# Redesigning a minibinder against a Colwellia Rap1a domain protein

The target is a Rap1a immunity protein domain-containing protein from Colwellia.

Target sequence: MRNIFLTIISFSLFISSASASYIDGNLLKSMSVAPVSENAHLQFVGYVVGVIDSNKQNNLCVDVPPNELTPLLDIVINYLANNPEKLNASGSDLIVEALIPKYSCTFTPKS

Starting minibinder sequence: SNEEEARKIAEVMPKVKRDIPIVARALREVSREARETGSEAVKRLERQVRAYLRYLILLPPYLQEQGEKYEALAAAERAA

Backbone model:
Amino acid sequence: MRNIFLTIISFSLFISSASASYIDGNLLKSMSVAPVSENAHLQFVGYVVGVIDSNKQNNLCVDVPPNELTPLLDIVINYLANNPEKLNASGSDLIVEALIPKYSCTFTPKS
Amino acid sequence: SNEEEARKIAEVMPKVKRDIPIVARALREVSREARETGSEAVKRLERQVRAYLRYLILLPPYLQEQGEKYEALAAAERAA
């Protein structure tokens, strides 16, 4: 139990991100362009991974090898940069929208 | 600067690698507690810890790629 508390404290920011549906696209974009070494960019990475994990059964099939984080992040970063008019929307919705074209779980029943 | 960013990325990488086994152990402990108690709060915690561990495991290859990018940019600046 003590080890669990130490671990929980260290990623409390991710728990806030996962529960904070009102992190909008403006904040998400600002995190995405922060220097890679900075906490803001690392939080962006964690937020994207968390959104993907939460939406596996909601139209995202990101069972593509988990060692391919760069292409996922590039898609999201470019989507935010190219769609400034959408940035007032929820950050989690924008991530799903960005990834659906390549990672959609469109289950077409086999005939 | 590009050199400074490459150095800072190199400093972050070992911290992430050190944390992976710690969080993996925490996940095993939370998973055991979830099974033993059936608590929905503990099951929610287990999902959060599992997601955090997945994130940590994905970081080293990403940081390596980014570190190499900034090293190459710094080298190009020195040659100019």

Every structure and binding outcome here comes from prediction, and none from experiment.

## Candidate 1: Lys15Arg/Asp19Gln/Val49Thr

Changing the starting binder by Lys15Arg/Asp19Gln/Val49Thr gives a better predicted binder. Positions 15 and 19 lie in its first helix and position 49 in its second, and none keeps hold of the target before or after.

The differences appear elsewhere. Binder Val12, Arg54 and Tyr62 gain packing against target Ser37, Asp53 and Val45, respectively, while binder Leu58 leaves target Pro66. The changes may adjust how the helices settle, but none can be credited alone. All three carry forward in the incumbent, the best design so far, on which each new candidate is built.

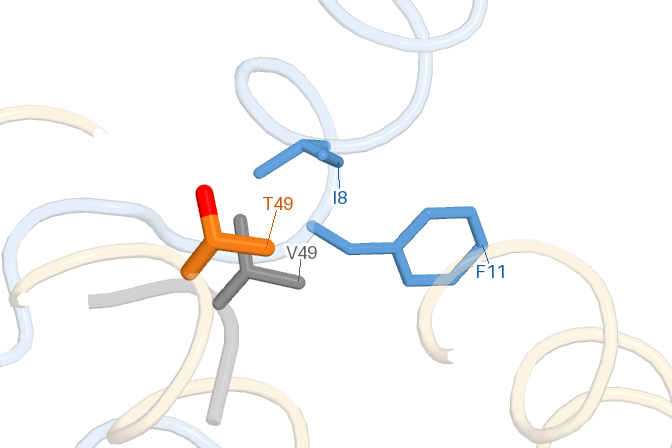
Binder Val49Thr is shown with the old side chain in gray, the new one in orange, and target Ile8 and Phe11 in blue. Throughout, dashed lines are the polar contacts of just the one model drawn; the text follows the consensus of the predictions, so the two can differ.

## Candidate 2: Glu5Asp

Glu5Asp, in the first helix, is computed to be strongly unfavorable. In the incumbent, Glu5 rests against Pro35 in a target loop and hydrogen-bonds to the backbone of target Val36 and Ser37, as well as to the Ser37 side chain. With aspartate, the binder cannot be placed reliably on the target.

Aspartate keeps the negative charge but is one methylene shorter. Hydrogen bonds depend closely on distance and angle, so the likely problem is reach. Glu5 stays.

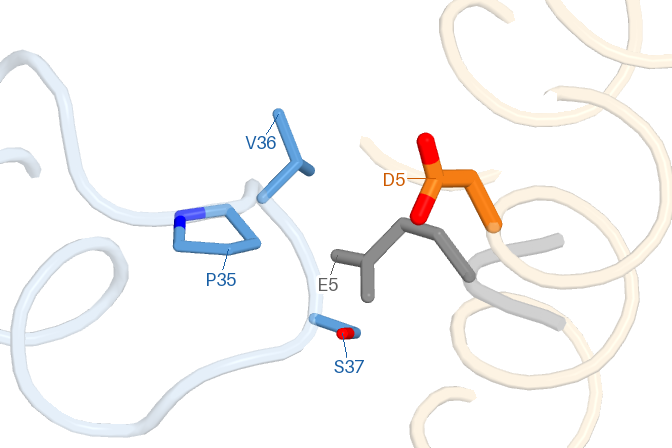
Binder Glu5Asp is shown with target Pro35, Val36 and Ser37.

## Candidate 3: Lys8Arg

With Lys8Arg, predicted binding is about the same as the incumbent's. Either side chain at this first-helix position only grazes target Ser37. Both are long and positively charged, and arginine's broader tip apparently finds nothing more to do here. The change is set aside.

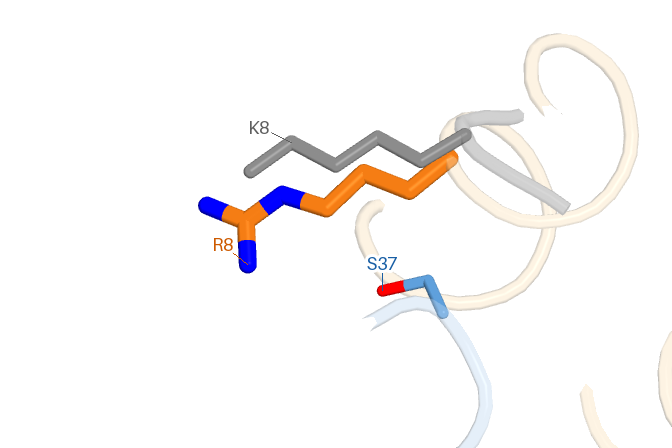
Binder Lys8Arg is shown with target Ser37.

## Candidate 4: Pro14Lys

Pro14Lys is computed to be favorable. Neither residue makes a lasting contact with the target, and binder Tyr62 even loses its packing against target Val45, so the contacts do not explain the gain.

The binder's fold offers a plausible reason. Position 14 is in the first helix, and proline lacks the backbone amide hydrogen that helical hydrogen bonding uses. Lysine may allow a more regular helix. This candidate becomes the incumbent.

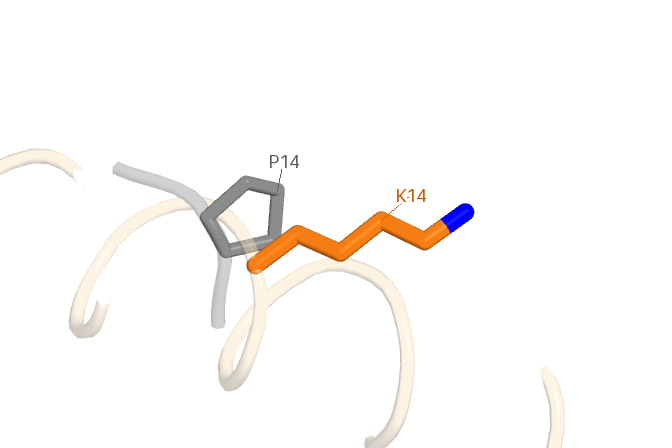
Binder Pro14Lys is shown, with no target residue near enough to draw.

## Candidate 5: Leu63Ile/Gln66Met/Tyr70Phe

The candidate carrying Leu63Ile/Gln66Met/Tyr70Phe, all in the second helix, is a much poorer predicted binder. Binder Leu63 lightly brushes target Val36 and Leu42, and binder Tyr70 brushes that same valine; their replacements lose these contacts. At binder position 66, methionine lies against target Val36 as glutamine does.

Together the changes move a branch closer to the backbone and remove an amide and a hydroxyl. Altered shape or lost polarity could be responsible, but the effects cannot be separated. None is kept.

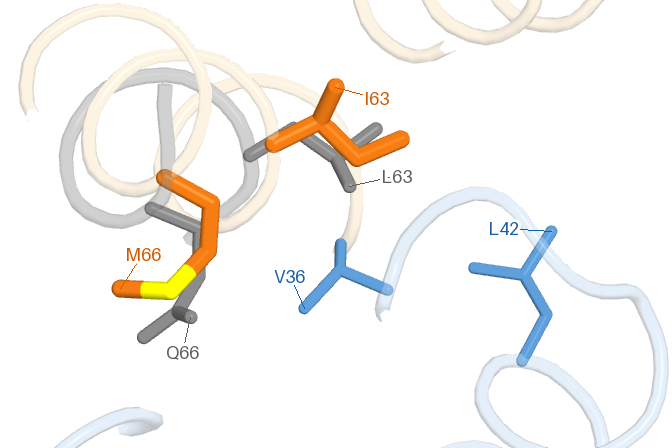
Binder Gln66Met and Leu63Ile are shown with target Val36 and Leu42.

## Candidate 6: Glu29Val/Arg54Leu/Tyr62Arg

Taken together, Glu29Val/Arg54Leu/Tyr62Arg is computed to be highly unfavorable. Binder Glu29, in the first helix, has no stable target partner. In the second helix, Arg54 forms a salt bridge with target Asp53, close to the like charge of target Lys56. Binder Tyr62 hydrogen-bonds to target His41 and nestles among target His41, Leu69, Thr70 and Leu73.

The candidate yields no dependable bound arrangement. Leucine cannot form the salt bridge, and arginine at 62 would bring charge to a partly nonpolar patch. Either could hurt, though neither is isolated here. The incumbent stands.

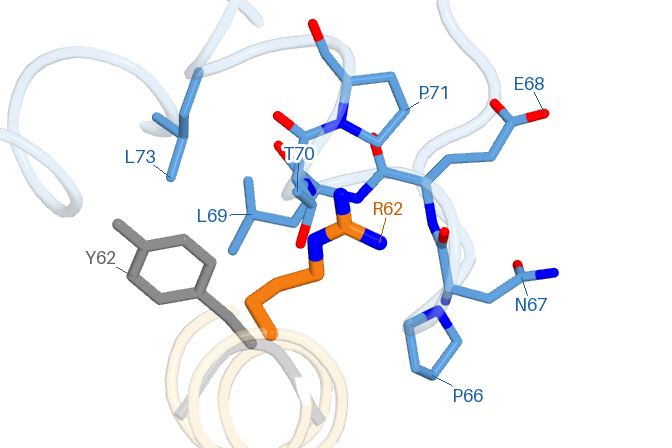
Binder Tyr62Arg, laid onto the earlier design's pose, is shown with target Pro66, Asn67, Glu68, Leu69, Thr70, Pro71 and Leu73.

## Candidate 7: Gln66Leu

On its own, Gln66Leu makes a far poorer predicted binder. The incumbent's Gln66 sits against target Val36, whereas with leucine the placement of the whole binder becomes uncertain.

A hydrophobic residue might seem a natural neighbor for valine, yet both candidates with a nonpolar residue at 66 fare badly. Glutamine may supply packing while its polar tip stays comfortable in water, although the contacts do not establish this. Gln66 is retained.

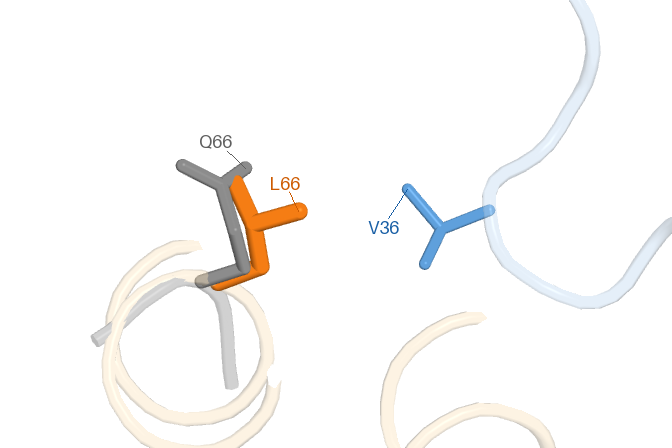
Binder Gln66Leu is shown with target Val36.

## Candidate 8: Glu5Asp

Glu5Asp, now made in the incumbent that carries Lys14, gives a poorer predicted binder. The hydrogen bonds from binder Glu5 to target Val36 and Ser37 disappear, and Asp5 forms no persistent contact in their place. This supports the inference that the carboxylate needs glutamate's length to reach the loop. The change is dropped.

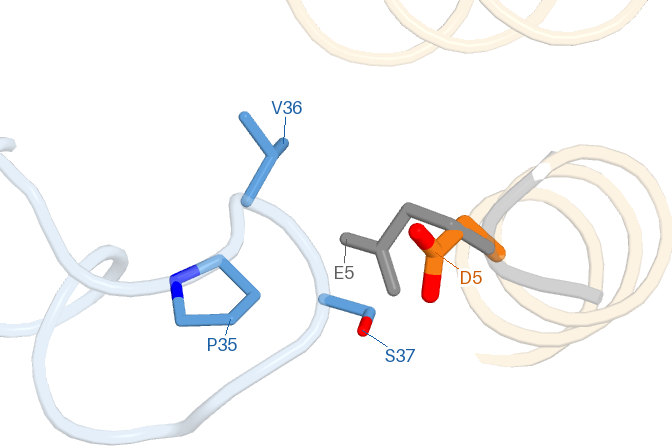
Binder Glu5Asp appears alongside target Pro35, Val36 and Ser37.

## Candidate 9: Lys8Arg

Repeated in the current incumbent, Lys8Arg is computed to be roughly neutral. Binder Lys8 skims target Ser37 and Glu38, while arginine skims only the serine. The nearby acid might suggest a salt bridge, but neither residue forms one. Lys8 remains.

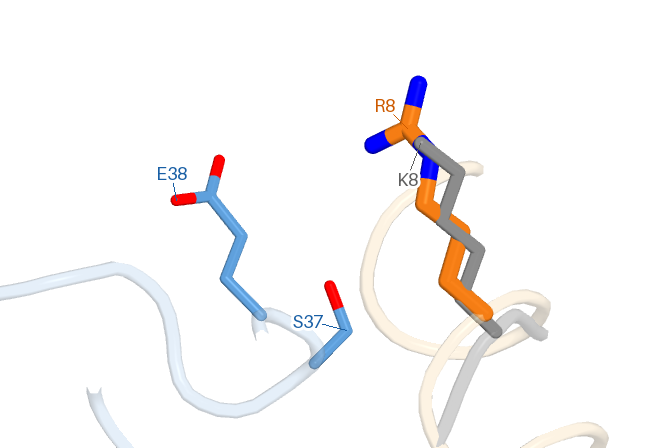
Binder Lys8Arg is shown with target Ser37 and Glu38.

## Candidate 10: Ala80Ser

Ala80Ser leaves predicted binding essentially unchanged. This is the binder's C-terminal residue, in a loop, and neither version engages the target. An added hydroxyl there probably just meets water. The incumbent is kept.

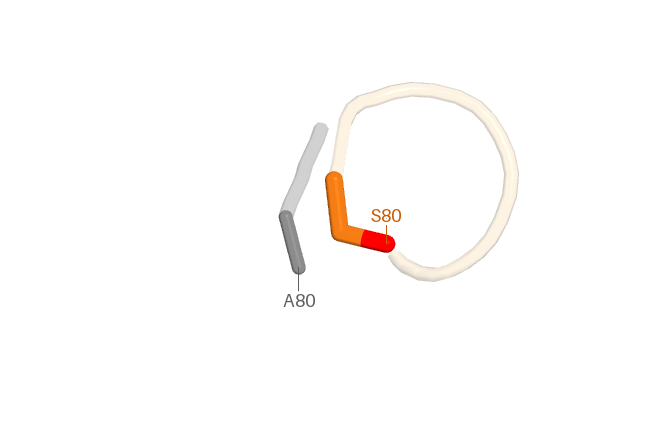
Binder Ala80Ser is shown, with no target residue close enough to include.

## Candidate 11: Glu29Asp

The Glu29Asp candidate is neither a better nor a poorer predicted binder. Binder Glu29 has no consistent target contact, while the shorter aspartate lies against target Asn3. Binder Tyr62 also regains packing with target Val45. Added contacts evidently need not strengthen predicted binding, and the change is not carried forward.

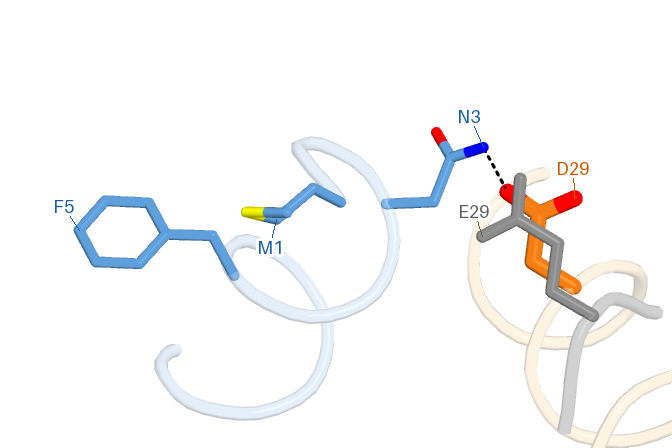
Binder Glu29Asp is shown with target Met1, Asn3 and Phe5.

## Candidate 12: Glu5Trp

Glu5Trp produces a much poorer predicted binder. Tryptophan leans on target Pro35, but the hydrogen bonds to target Val36 and Ser37 are gone, and binder Ile9 loses its packing against that serine.

An indole ring offers ample surface but cannot accept hydrogen bonds as a carboxylate does. Alongside the aspartate results, this suggests that the loop needs an acceptor held at the proper distance. The incumbent keeps Glu5.

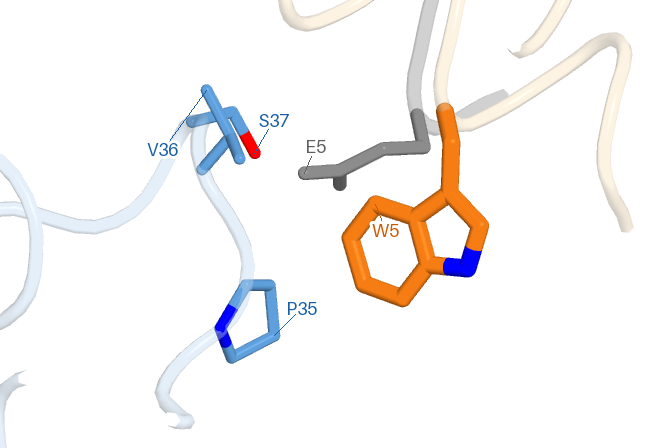
Binder Glu5Trp is shown with target Pro35, Val36 and Ser37.

## Candidate 13: Pro60Tyr

Pro60Tyr, in the second helix, yields a better predicted binder. Position 60 has no sustained target contact with either residue, but its neighbors gain packing: binder Leu59 with target Leu42, and binder Tyr62 with target Val45.

As at position 14, removing a proline may relax a helix, here letting nearby side chains settle onto the target's hydrophobic surface. Whether tyrosine itself matters is untested. This candidate takes over as the incumbent.

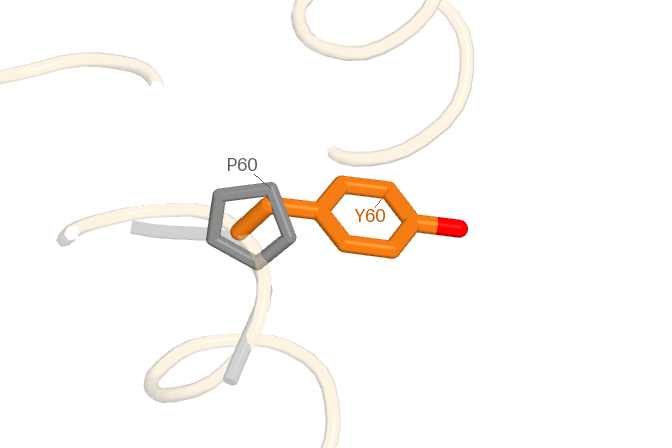
Binder Pro60Tyr is shown, with no target residue within drawing range.

## Candidate 14: Leu63Phe

Leu63Phe is computed to be very unfavorable. Where binder Leu63 only brushes target Val36 and Leu42, phenylalanine packs against both, and binder Lys8 gains packing with target Ser37.

These fuller contacts do not account for the loss. The larger, rigid ring may fit awkwardly between the proteins. Sensitivity to shape would also agree with the candidate containing Ile63, although that one carries other changes. Leu63 stays.

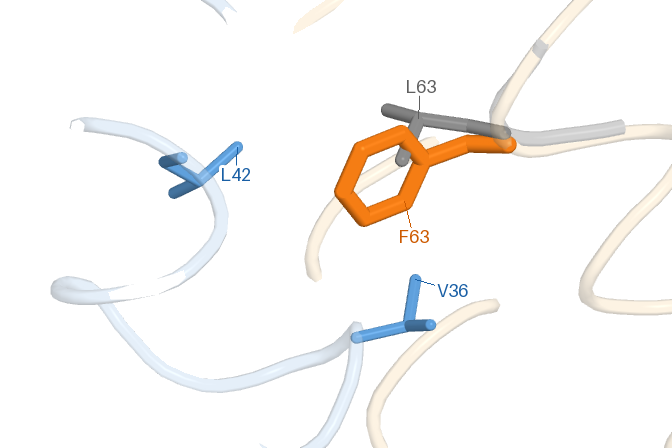
Binder Leu63Phe is shown with target Val36 and Leu42.

## Candidate 15: Arg54Tyr

Arg54Tyr is computed to be about neutral. Binder Arg54 packs against target Asp53 and forms a salt bridge with it, but also lies near the positive target Lys56. Tyrosine instead packs against target Val49 and Asp53. The binder shifts, and its Leu58 trades target Val64 for target Pro66 and Leu69.

New packing and relief of repulsion may offset the lost salt bridge, which therefore appears replaceable. The incumbent retains Arg54.

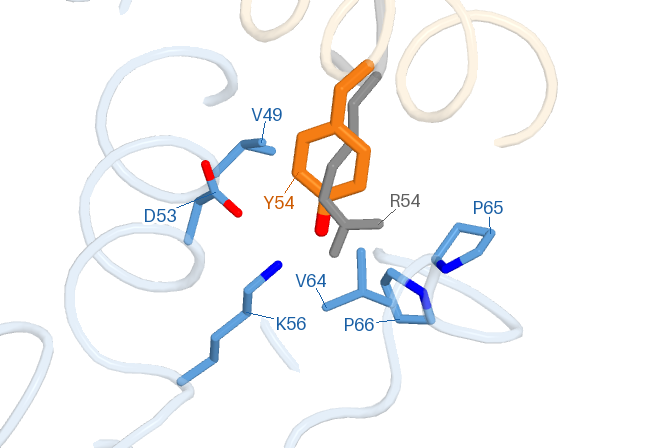
Binder Arg54Tyr is shown with target Val49, Asp53, Lys56, Val64, Pro65 and Pro66.

## Candidate 16: Gln19Glu

With Gln19Glu, the candidate is about as good a predicted binder as the incumbent. Binder Gln19 has no regular target partner, and the similarly sized glutamate makes only glancing contact with target Thr7. The added charge seems to matter little at this fringe, and the change is not adopted.

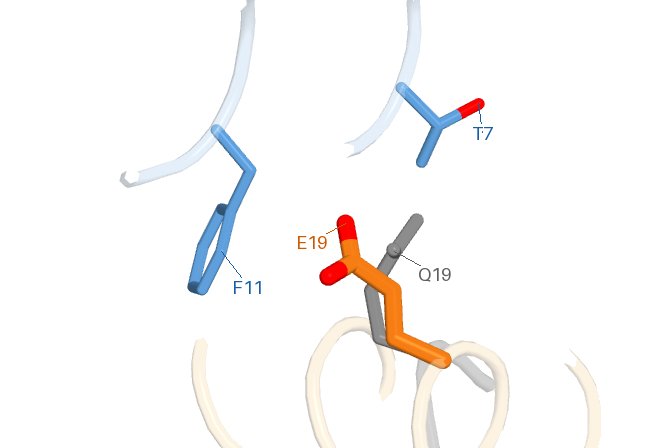
Binder Gln19Glu is shown with target Thr7 and Phe11.

## The resulting design: Pro14Lys/Lys15Arg/Asp19Gln/Val49Thr/Pro60Tyr

Candidate 13 is the best overall and a far better predicted binder than the starting design, with a confidently modelled interface. None of its changed residues is in steady contact with the target, so their benefit is probably indirect.

Final sequence: SNEEEARKIAEVMKRVKRQIPIVARALREVSREARETGSEAVKRLERQTRAYLRYLILLYPYLQEQGEKYEALAAAERAA

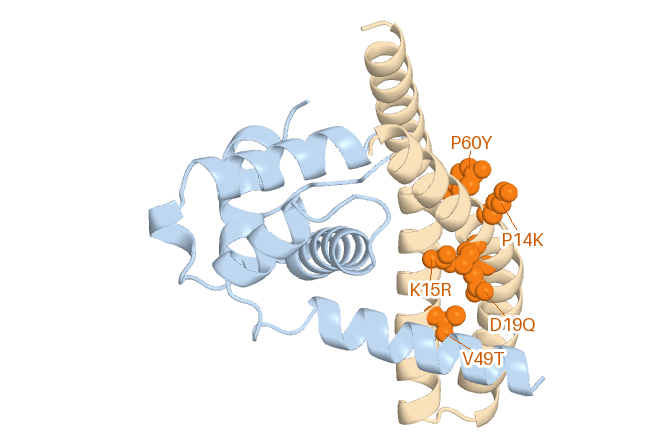
The whole final complex is shown with the target in pale blue, the binder in pale orange, and side chains that differ from the start as orange spheres.

## What this target wants from a binder

On the binder's first helix, the predictions favor glutamate at position 5, hydrogen-bonding to the target loop at Val36 and Ser37. Binder Ile9 and Val12 add compact nonpolar packing beside it.

On the second helix, the favored design presents aromatic and aliphatic side chains to a largely hydrophobic surface. Binder Tyr55, Leu58 and Leu59 cover target Leu42, Val45, Gly46, Val49 and Val64, with the tyrosine hydrogen-bonding to the Leu42 backbone. Binder Tyr62 combines ring packing with a hydrogen bond to target His41, and binder Glu65 hydrogen-bonds to target Thr70. Binder Leu45 and Tyr52 meet target Ile8 and Phe11. These roles come from the modelled structure, since none of these positions is changed alone.

Near target Val36, the predictions favor keeping binder Leu63 and Gln66. Binder position 54 accepts arginine or tyrosine, and the conservative single changes at 8, 19, 29 and 80 make little difference.

The predictions argue against a shorter acid or a bulky aromatic at binder position 5, phenylalanine at 63, and leucine at 66. They favor preserving the contact residues while replacing the helical prolines at 14 and 60, probably because this improves the scaffold that presents those residues to the target.